Interviewer: The target is large ribosomal subunit protein bL12 from Xylella fastidiosa.

Target sequence: MSLTNEKIVEAIAEKSIMEVMELVKAIEDRFGVSAAAPVMVSGSAAAAAPVEEQTEFTVTLKEAGAKKVEVIKAVRAVTGLGLKEAKDLTEAGGILKEAVSKEEAEKIKKELEAAGATVEVK

Starting antibody Fv: VH: EVQLVQSGAEVKKPGESLKISCKGSGYTSTGENIGWVRQMPGKGLEWMGIIDIYDSFIRYSPSFQGQVTISADKSITTAYLQWSSLKASDTAMYYCARVLDGGSKIYWGQGTLVTVSS VL: DIVMTQTPLSSPVTLGQPASISCRSSQSLGYGDLPAQLSWLQQRPGQPPRLLIYDASNRESGVPDRFSGSGAGTDFTLKISRVEAEDVGVYYCMQEYQLPFTFGGGTKVEIK

Backbone model:
């Protein structure tokens, strides 16, 4: 049974970001290639020094949005704070997690954004 | 099923240092909060503090601030409770507790009995 | 710190009869439509505490239905409809509204 490209896109659209990353890795392994988009620095020497990749990230709540109670629930789940502390953090904004992996940081960001918050990963 | 396994019972003398551990298992994620609770012989429960294992952010109860050190090793999902110089009054059962759902659900380790005597 | 006042201190009960334990907090444990942040714990002799009720009224998985929690604001109640021998122990309320989390003084349930 052959799958059209459109069917493949629909299936991928239903996956989480982590599942898509695993799929990309499986595709890379099967075909011996990198699916990452090449980044060309126009006019730059190919011998540019390697850029160190950041391995620890900070997730910061910027704004709670309109669904404050839902954001408080998500902040509690992420931080383990009491209800009052989570409410105060939700209202003021601030750091949710530090020194976490890229994957965990994006998971937290996704969960908070689903609740209506604005989140920054640095 | 989440389990917390604490290190074994300790018998110590005043002035000695001690570090007891709480290892979590059954986790499906990297970020968990572990609290420490003291129960002195014949007494109730006292919250000592809580740590986020992955960023090591610690919140002590005021009466325990400066009395103990809470820490973690995220690579082995383990939280620690430490004294630099034990006193006889530190004799107690020490529980770790996993705090889920922002504090709505709390699951307890088996306890570590610490006995400090001359 | 939120003070949790628990009564009675001791509750001797005839087997098969009900028991009722009260817990009062020094301030409200709720916010908006979120459930009150109060747990009930059971500590059987020689054992660690065990979660019975969370969010004031929700029974934890595996807890018999003879245990029920109720209350809101600052006043909370744990009821055991028919006390069994295995229910002997000390019961604590615990607030998770704000850090540091705090406990009631405990209620010893025993068979008379």
């Amino acid at each position: 049974m052959s799958l059209t490209n459109e069917k493949i896109v629909e299936a991928i659209a239903e996956k989480s970001i982590m599942e898509v990353m695993e799929l990309v890795k499986a595709i890379e392994d099967r075909f011996g290639v990198s699916a990452a988009a090449p980044v060309m620095v126009s006019g730059s020497a190919a011998a540019a020094a390697p850029v160190e990749e950041q391995t620890e990230f900070t997730v910061t709540l910027k704004e709670a949005g309109a669904k404050k109670v839902e954001v408080i629930k998500a902040v509690r789940a992420v931080t383990g704070l009491g209800l009052k502390e989570a409410k105060d953090l939700t209202e003021a904004g601030g750091i949710l997690k530090e020194a976490v992996s890229k994957e965990e940081a994006e998971k937290i960001k996704k969960e908070l954004e689903a609740a209506g918050a604005t989140v920054e990963v640095k | 099923e989440v389990q917390l396994v604490q290190s074994g019972a300790e018998v110590k003398k005043p002035g000695e240092s001690l570090k007891i551990s709480c290892k979590g298992s059954g986790y499906t994620s990297t970020g968990e909060n572990i609290g420490w609770v003291r129960q002195m012989p014949g007494k109730g429960l006292e919250w000592m503090g809580i740590i986020d294992i992955y960023d090591s952010f610690i919140r002590y109860s005021p009466s325990f601030q400066g009395q103990v050190t809470i820490s973690a090793d995220k690579s082995i999902t383990t939280a620690y409770l430490q004294w630099s110089s034990l006193k006889a009054s530190d004799t107690a059962m020490y529980y770790c507790a996993r705090v889920l759902d922002g504090g709505s659900k709390i699951y307890w380790g088996q306890g570590t009995l610490v006995t400090v005597s001359s | 710190d939120i003070v949790m006042t628990q009564t009675p201190l001791s509750s001797p009960v005839t087997l098969g009869q009900p028991a009722s334990i009260s817990c009062r907090s020094s301030q409200s444990l709720g916010y908006g439509d979120l459930p009150a942040q109060l747990s009930w714990l059971q500590q059987r002799p020689g054992q660690p505490p065990r979660l019975l009720i969370y969010d004031a009224s929700n029974r934890e998985s595996g807890v018999p239905d003879r245990f029920s929690g109720s209350g809101a604001g600052t006043d909370f109640t744990l009821k055991i409809s028919r006390v069994e021998a295995e229910d002997v122990g000390v019961y604590y309320c615990m607030q998770e509204y704000q850090l540091p989390f705090t406990f009631g003084g405990g209620t010893k349930v025993e068979i008379k």

Designer: All structures and binding effects here are computed predictions, untested by experiment.

Interviewer: With each chain numbered sequentially, H: and L: marking the antibody's heavy and light chains, and target residues unprefixed, what do L:L34M and L:Q37D do in CDR-L1?

Designer: Predicted affinity is about the same, so the starting design remains the reference. L:M34 keeps the leucine's contact with L83 and exchanges V69 for I72. L:D37 turns a hydrogen bond to R76 into a salt bridge but stops packing against it, so gains and losses may cancel.

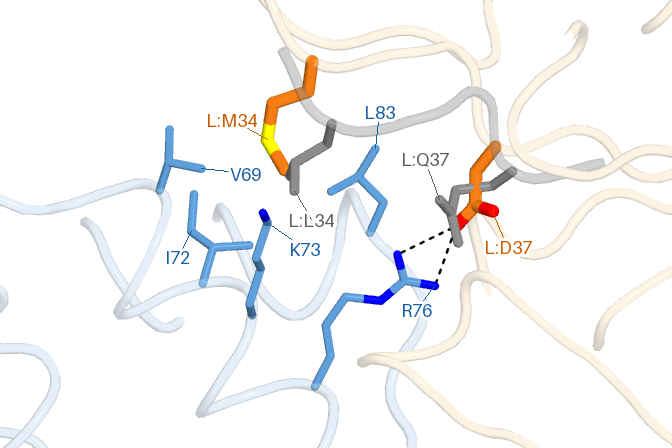
L:L34M and L:Q37D near V69, I72, R76 and L83, with old side chains gray, new ones orange and target residues blue. In every panel, a dashed line is a polar contact in that particular model; the text goes by what most predictions agree on, which may be fewer bonds.

Interviewer: What about L:Q37W with H:G103W in CDR-H3?

Designer: The pair is expected to make little difference, and the reference stands. H:W103 gains a backbone hydrogen bond to R76 while H:G102 loses one. L:W37 lies against R76, G82 and L83 but gives up the glutamine's hydrogen bond.

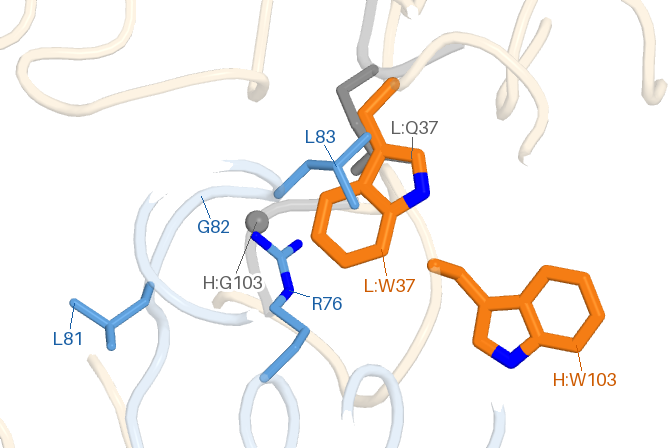
L:Q37W and H:G103W with target residues R76, L81, G82 and L83.

Interviewer: And L:Q98Y, in CDR-L3?

Designer: Predicted affinity is far lower, so the glutamine stays. It rests against K84, whereas the tyrosine variant cannot be placed reliably on the target. The ring may be hard to accommodate, but there are no dependable contacts to show why.

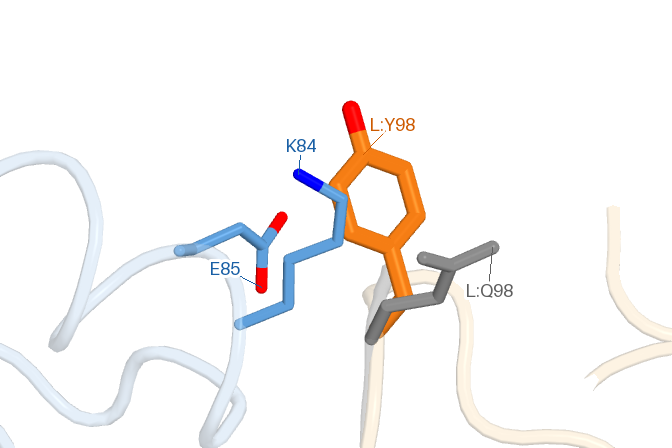
L:Q98Y with target residues K84 and E85.

Interviewer: How do H:G102D and H:S104D fare in CDR-H3?

Designer: They are expected to hurt slightly and are dropped. H:D102 retains the backbone bond to R76 and reaches K73, while H:D104 forms a salt bridge with R76, which the serine only grazes. Lost light-chain contacts with K68 and K84, or the cost of stripping water from the new charges, may outweigh these gains.

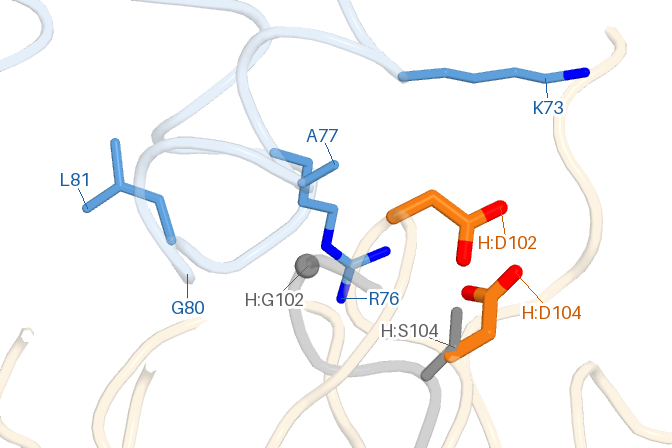
H:G102D and H:S104D with target residues K73, R76 and A77.

Interviewer: What happens with H:D55H in CDR-H2?

Designer: Predicted affinity is higher, and this variant becomes the reference. The aspartate touches E98 and bonds to its backbone; the histidine instead hydrogen-bonds to K97 and sits against K97 and V100. Removing a negative charge near acidic E98 plausibly contributes.

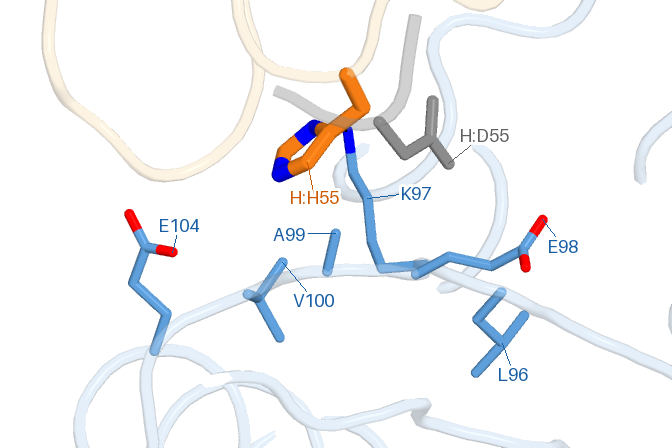
H:D55H with target residues K97, E98, V100 and E104.

Interviewer: What of L:L34I together with L:E96Q in CDR-L3?

Designer: They are expected to help slightly, and both carry forward. L:I34 adds I72 to the leucine's contacts with V69, K73 and L83. The glutamate only skims the target in the reference, whereas L:Q96 makes backbone hydrogen bonds with R76 and L83. Either substitution could be responsible.

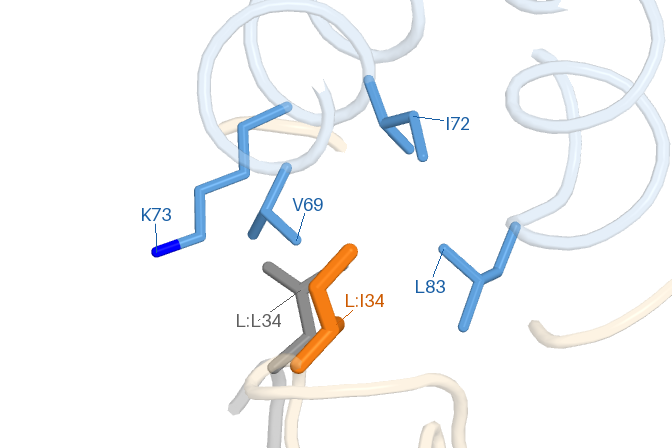
L:L34I with target residues V69, I72, K73 and L83.

Interviewer: Suppose H:H55Y is combined with L:Y31D in CDR-L1?

Designer: Predicted affinity is slightly higher, making this the reference. The histidine has no stable contact by this stage, but in a shifted pose H:Y55 meets V78, E104 and I108, and its backbone bonds to K97. L:D31 gives up the tyrosine's contacts with K68, I72 and L83 and gains a salt bridge to K87. Both ring packing and charge pairing may contribute.

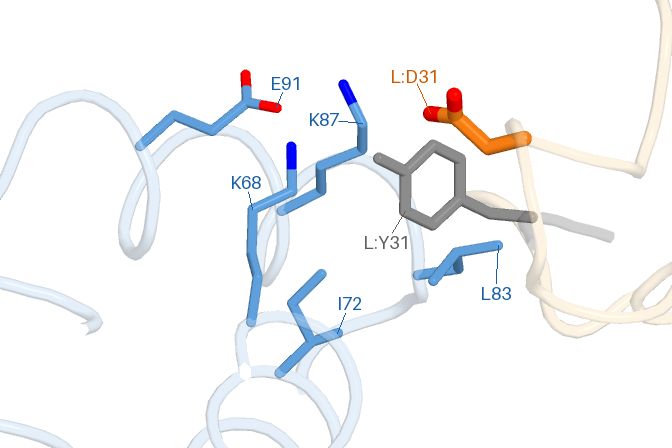
L:Y31D with target residues K68, I72, L83 and K87.

Interviewer: How does the variant with H:Y55D and L:Q96N compare?

Designer: Its predicted affinity is far lower, and neither substitution is kept. No trustworthy pose emerges to compare with the tyrosine's packing and the glutamine's backbone bonds. Aspartate may be unwelcome near E104 and nonpolar V78 and I108, but shortening L:Q96 could also matter.

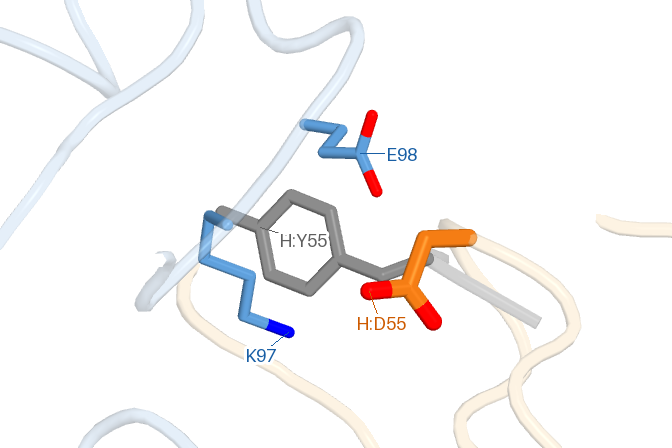
H:Y55D with target residues K97 and E98, the old binder overlaid on the new pose.

Interviewer: And H:D52I, in CDR-H2?

Designer: This is expected to help greatly, and it joins the reference. The aspartate hardly reaches V78, while isoleucine settles against V78 and G80. Nearby, H:Y55 gains contact with K107 and a hydrogen bond to E111, although H:T30 and H:N33 lose contacts. This uncharged patch probably suits a branched hydrocarbon better than a carboxylate, which is costly to bury.

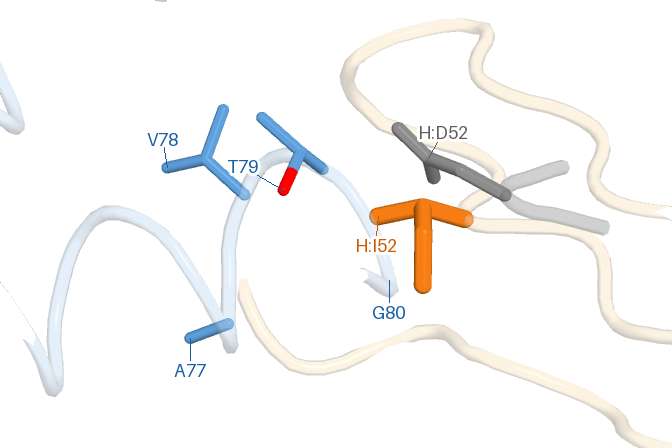
H:D52I with target residues A77, V78, T79 and G80.

Interviewer: What comes of H:I52L with H:Y55K?

Designer: Predicted affinity is lower, so the reference holds. The pose moves, and H:L52 meets T79 and L81 instead of V78 and G80. H:K55 touches I95, abandoning the tyrosine's site around V78, K107, I108 and E111. Altered branching, loss of the ring or both may be the cause.

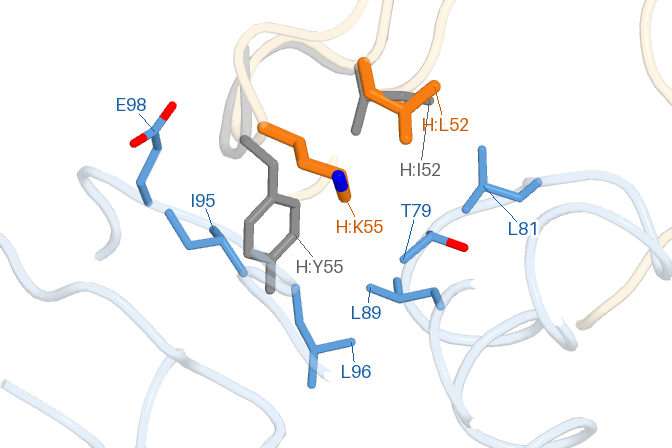
H:I52L and H:Y55K with target residues T79, L81 and I95, the old binder overlaid on the new pose.

Interviewer: And H:I52H with H:Y55V?

Designer: Predicted affinity is probably lower, and the pair is set aside. H:H52 keeps V78 but loses G80. H:V55 touches K97 and I108, yet lacks the tyrosine's reach and its hydroxyl for bonding to E111. H:S56 also loses its bonds to K97 and E104. The two substitutions' effects cannot be separated.

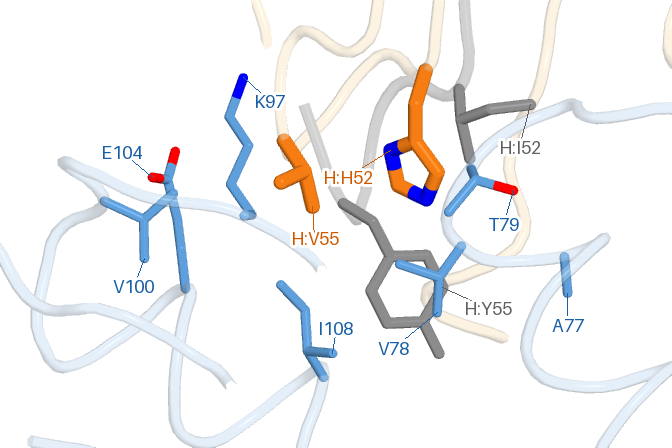
H:I52H and H:Y55V with target residues V78, K97, E104 and I108.

Interviewer: What do H:Y54D, in CDR-H2, and L:I34W do?

Designer: Together they are expected to hurt, leaving the reference unchanged. H:D54 replaces ring packing against K107 with a salt bridge, and L:W34 adds V69 and K87 to I72 and L83. However, H:Y55 loses E111 and H:S56 loses its bond to K97, so the new contacts may come at the expense of more useful ones.

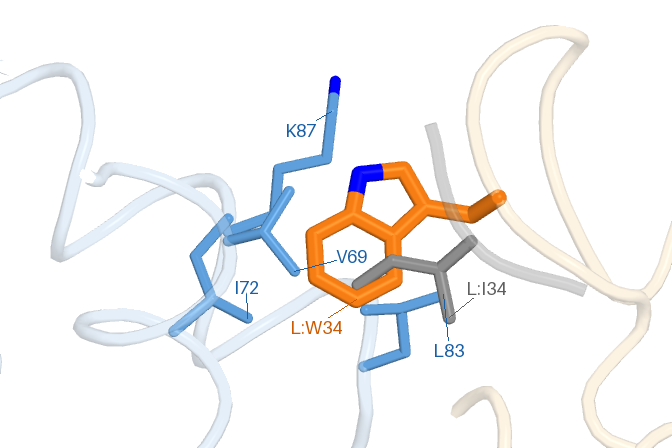
L:I34W with target residues V69, I72, L83 and K87.

Interviewer: What about H:Y54Q alone?

Designer: It lowers predicted affinity, so the tyrosine stays. Glutamine only brushes E104 and K107, while H:Y55 loses E111 and H:F57 loses I108. The ring, resting against K107, appears to help position its neighbors.

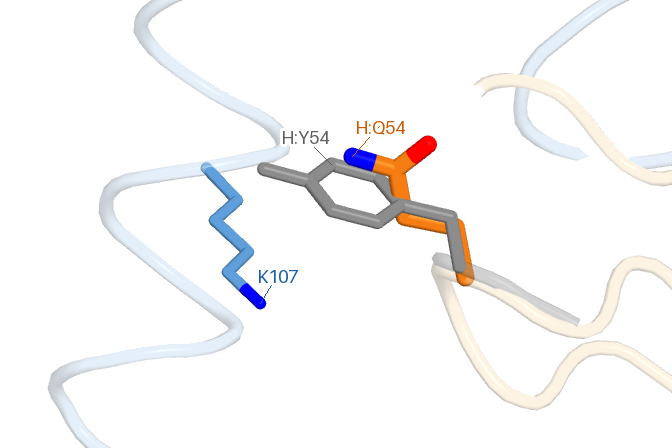
H:Y54Q with target residue K107.

Interviewer: How does H:R59Q fare in the same loop?

Designer: Predicted affinity is essentially unchanged, and the reference keeps arginine. Both residues hydrogen-bond to the T79 backbone, with packing moving from L81 to G80. The positive charge seems dispensable.

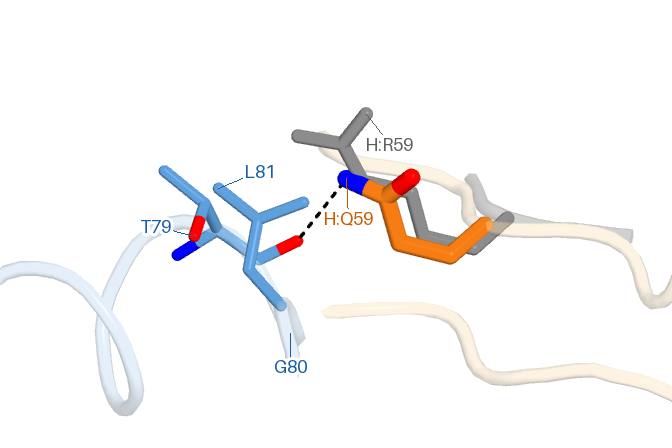
H:R59Q with target residues T79, G80 and L81.

Interviewer: Which design is best overall?

Designer: The one carrying H:D52I, H:D55Y, L:Y31D, L:L34I and L:E96Q. Its predicted affinity is far higher than the starting design's, and its interface is modeled with confidence.

Final sequence: VH: EVQLVQSGAEVKKPGESLKISCKGSGYTSTGENIGWVRQMPGKGLEWMGIIIIYYSFIRYSPSFQGQVTISADKSITTAYLQWSSLKASDTAMYYCARVLDGGSKIYWGQGTLVTVSS VL: DIVMTQTPLSSPVTLGQPASISCRSSQSLGDGDIPAQLSWLQQRPGQPPRLLIYDASNRESGVPDRFSGSGAGTDFTLKISRVEAEDVGVYYCMQQYQLPFTFGGGTKVEIK

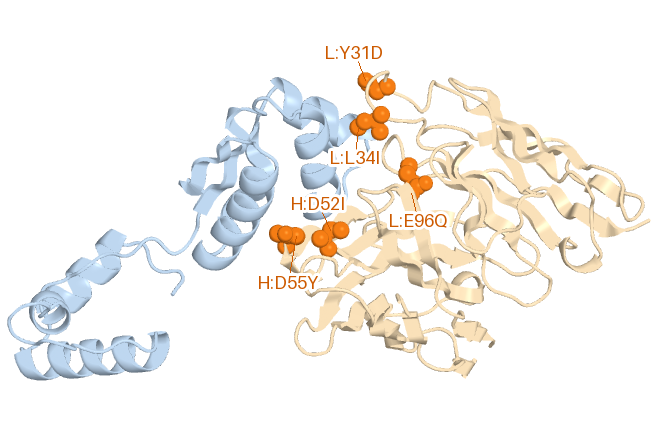
The final complex, with the target pale blue, the binder pale orange and side chains that differ from the start as orange spheres.

Interviewer: What does this target want from a binder?

Designer: The predictions favor a nonpolar, aromatic CDR-H2 over V78, G80 and the helix bearing K107, I108 and E111. Single substitutions give the clearest support for H:I52 and H:Y54. H:Y55 supplies both a ring and a hydrogen bond, though it is compared only in paired substitutions, and H:S56 and H:F57 add polar bonds and packing.

On the light chain, the favored design has acidic L:D31 beside K87, aliphatic L:I34 against I72 and L83, and backbone bonds from L:Q96, L:Y97 and L:L99 along L83 to E85. R76 is held by hydrogen bonds from both chains.

The predictions argue against tyrosine in place of L:Q98, an acid in place of H:I52, and removing the CDR-H2 tyrosines. Variants adding tryptophans, or salt bridges to R76 or K107, bring no expected gain, so a new contact needs weighing against those it displaces.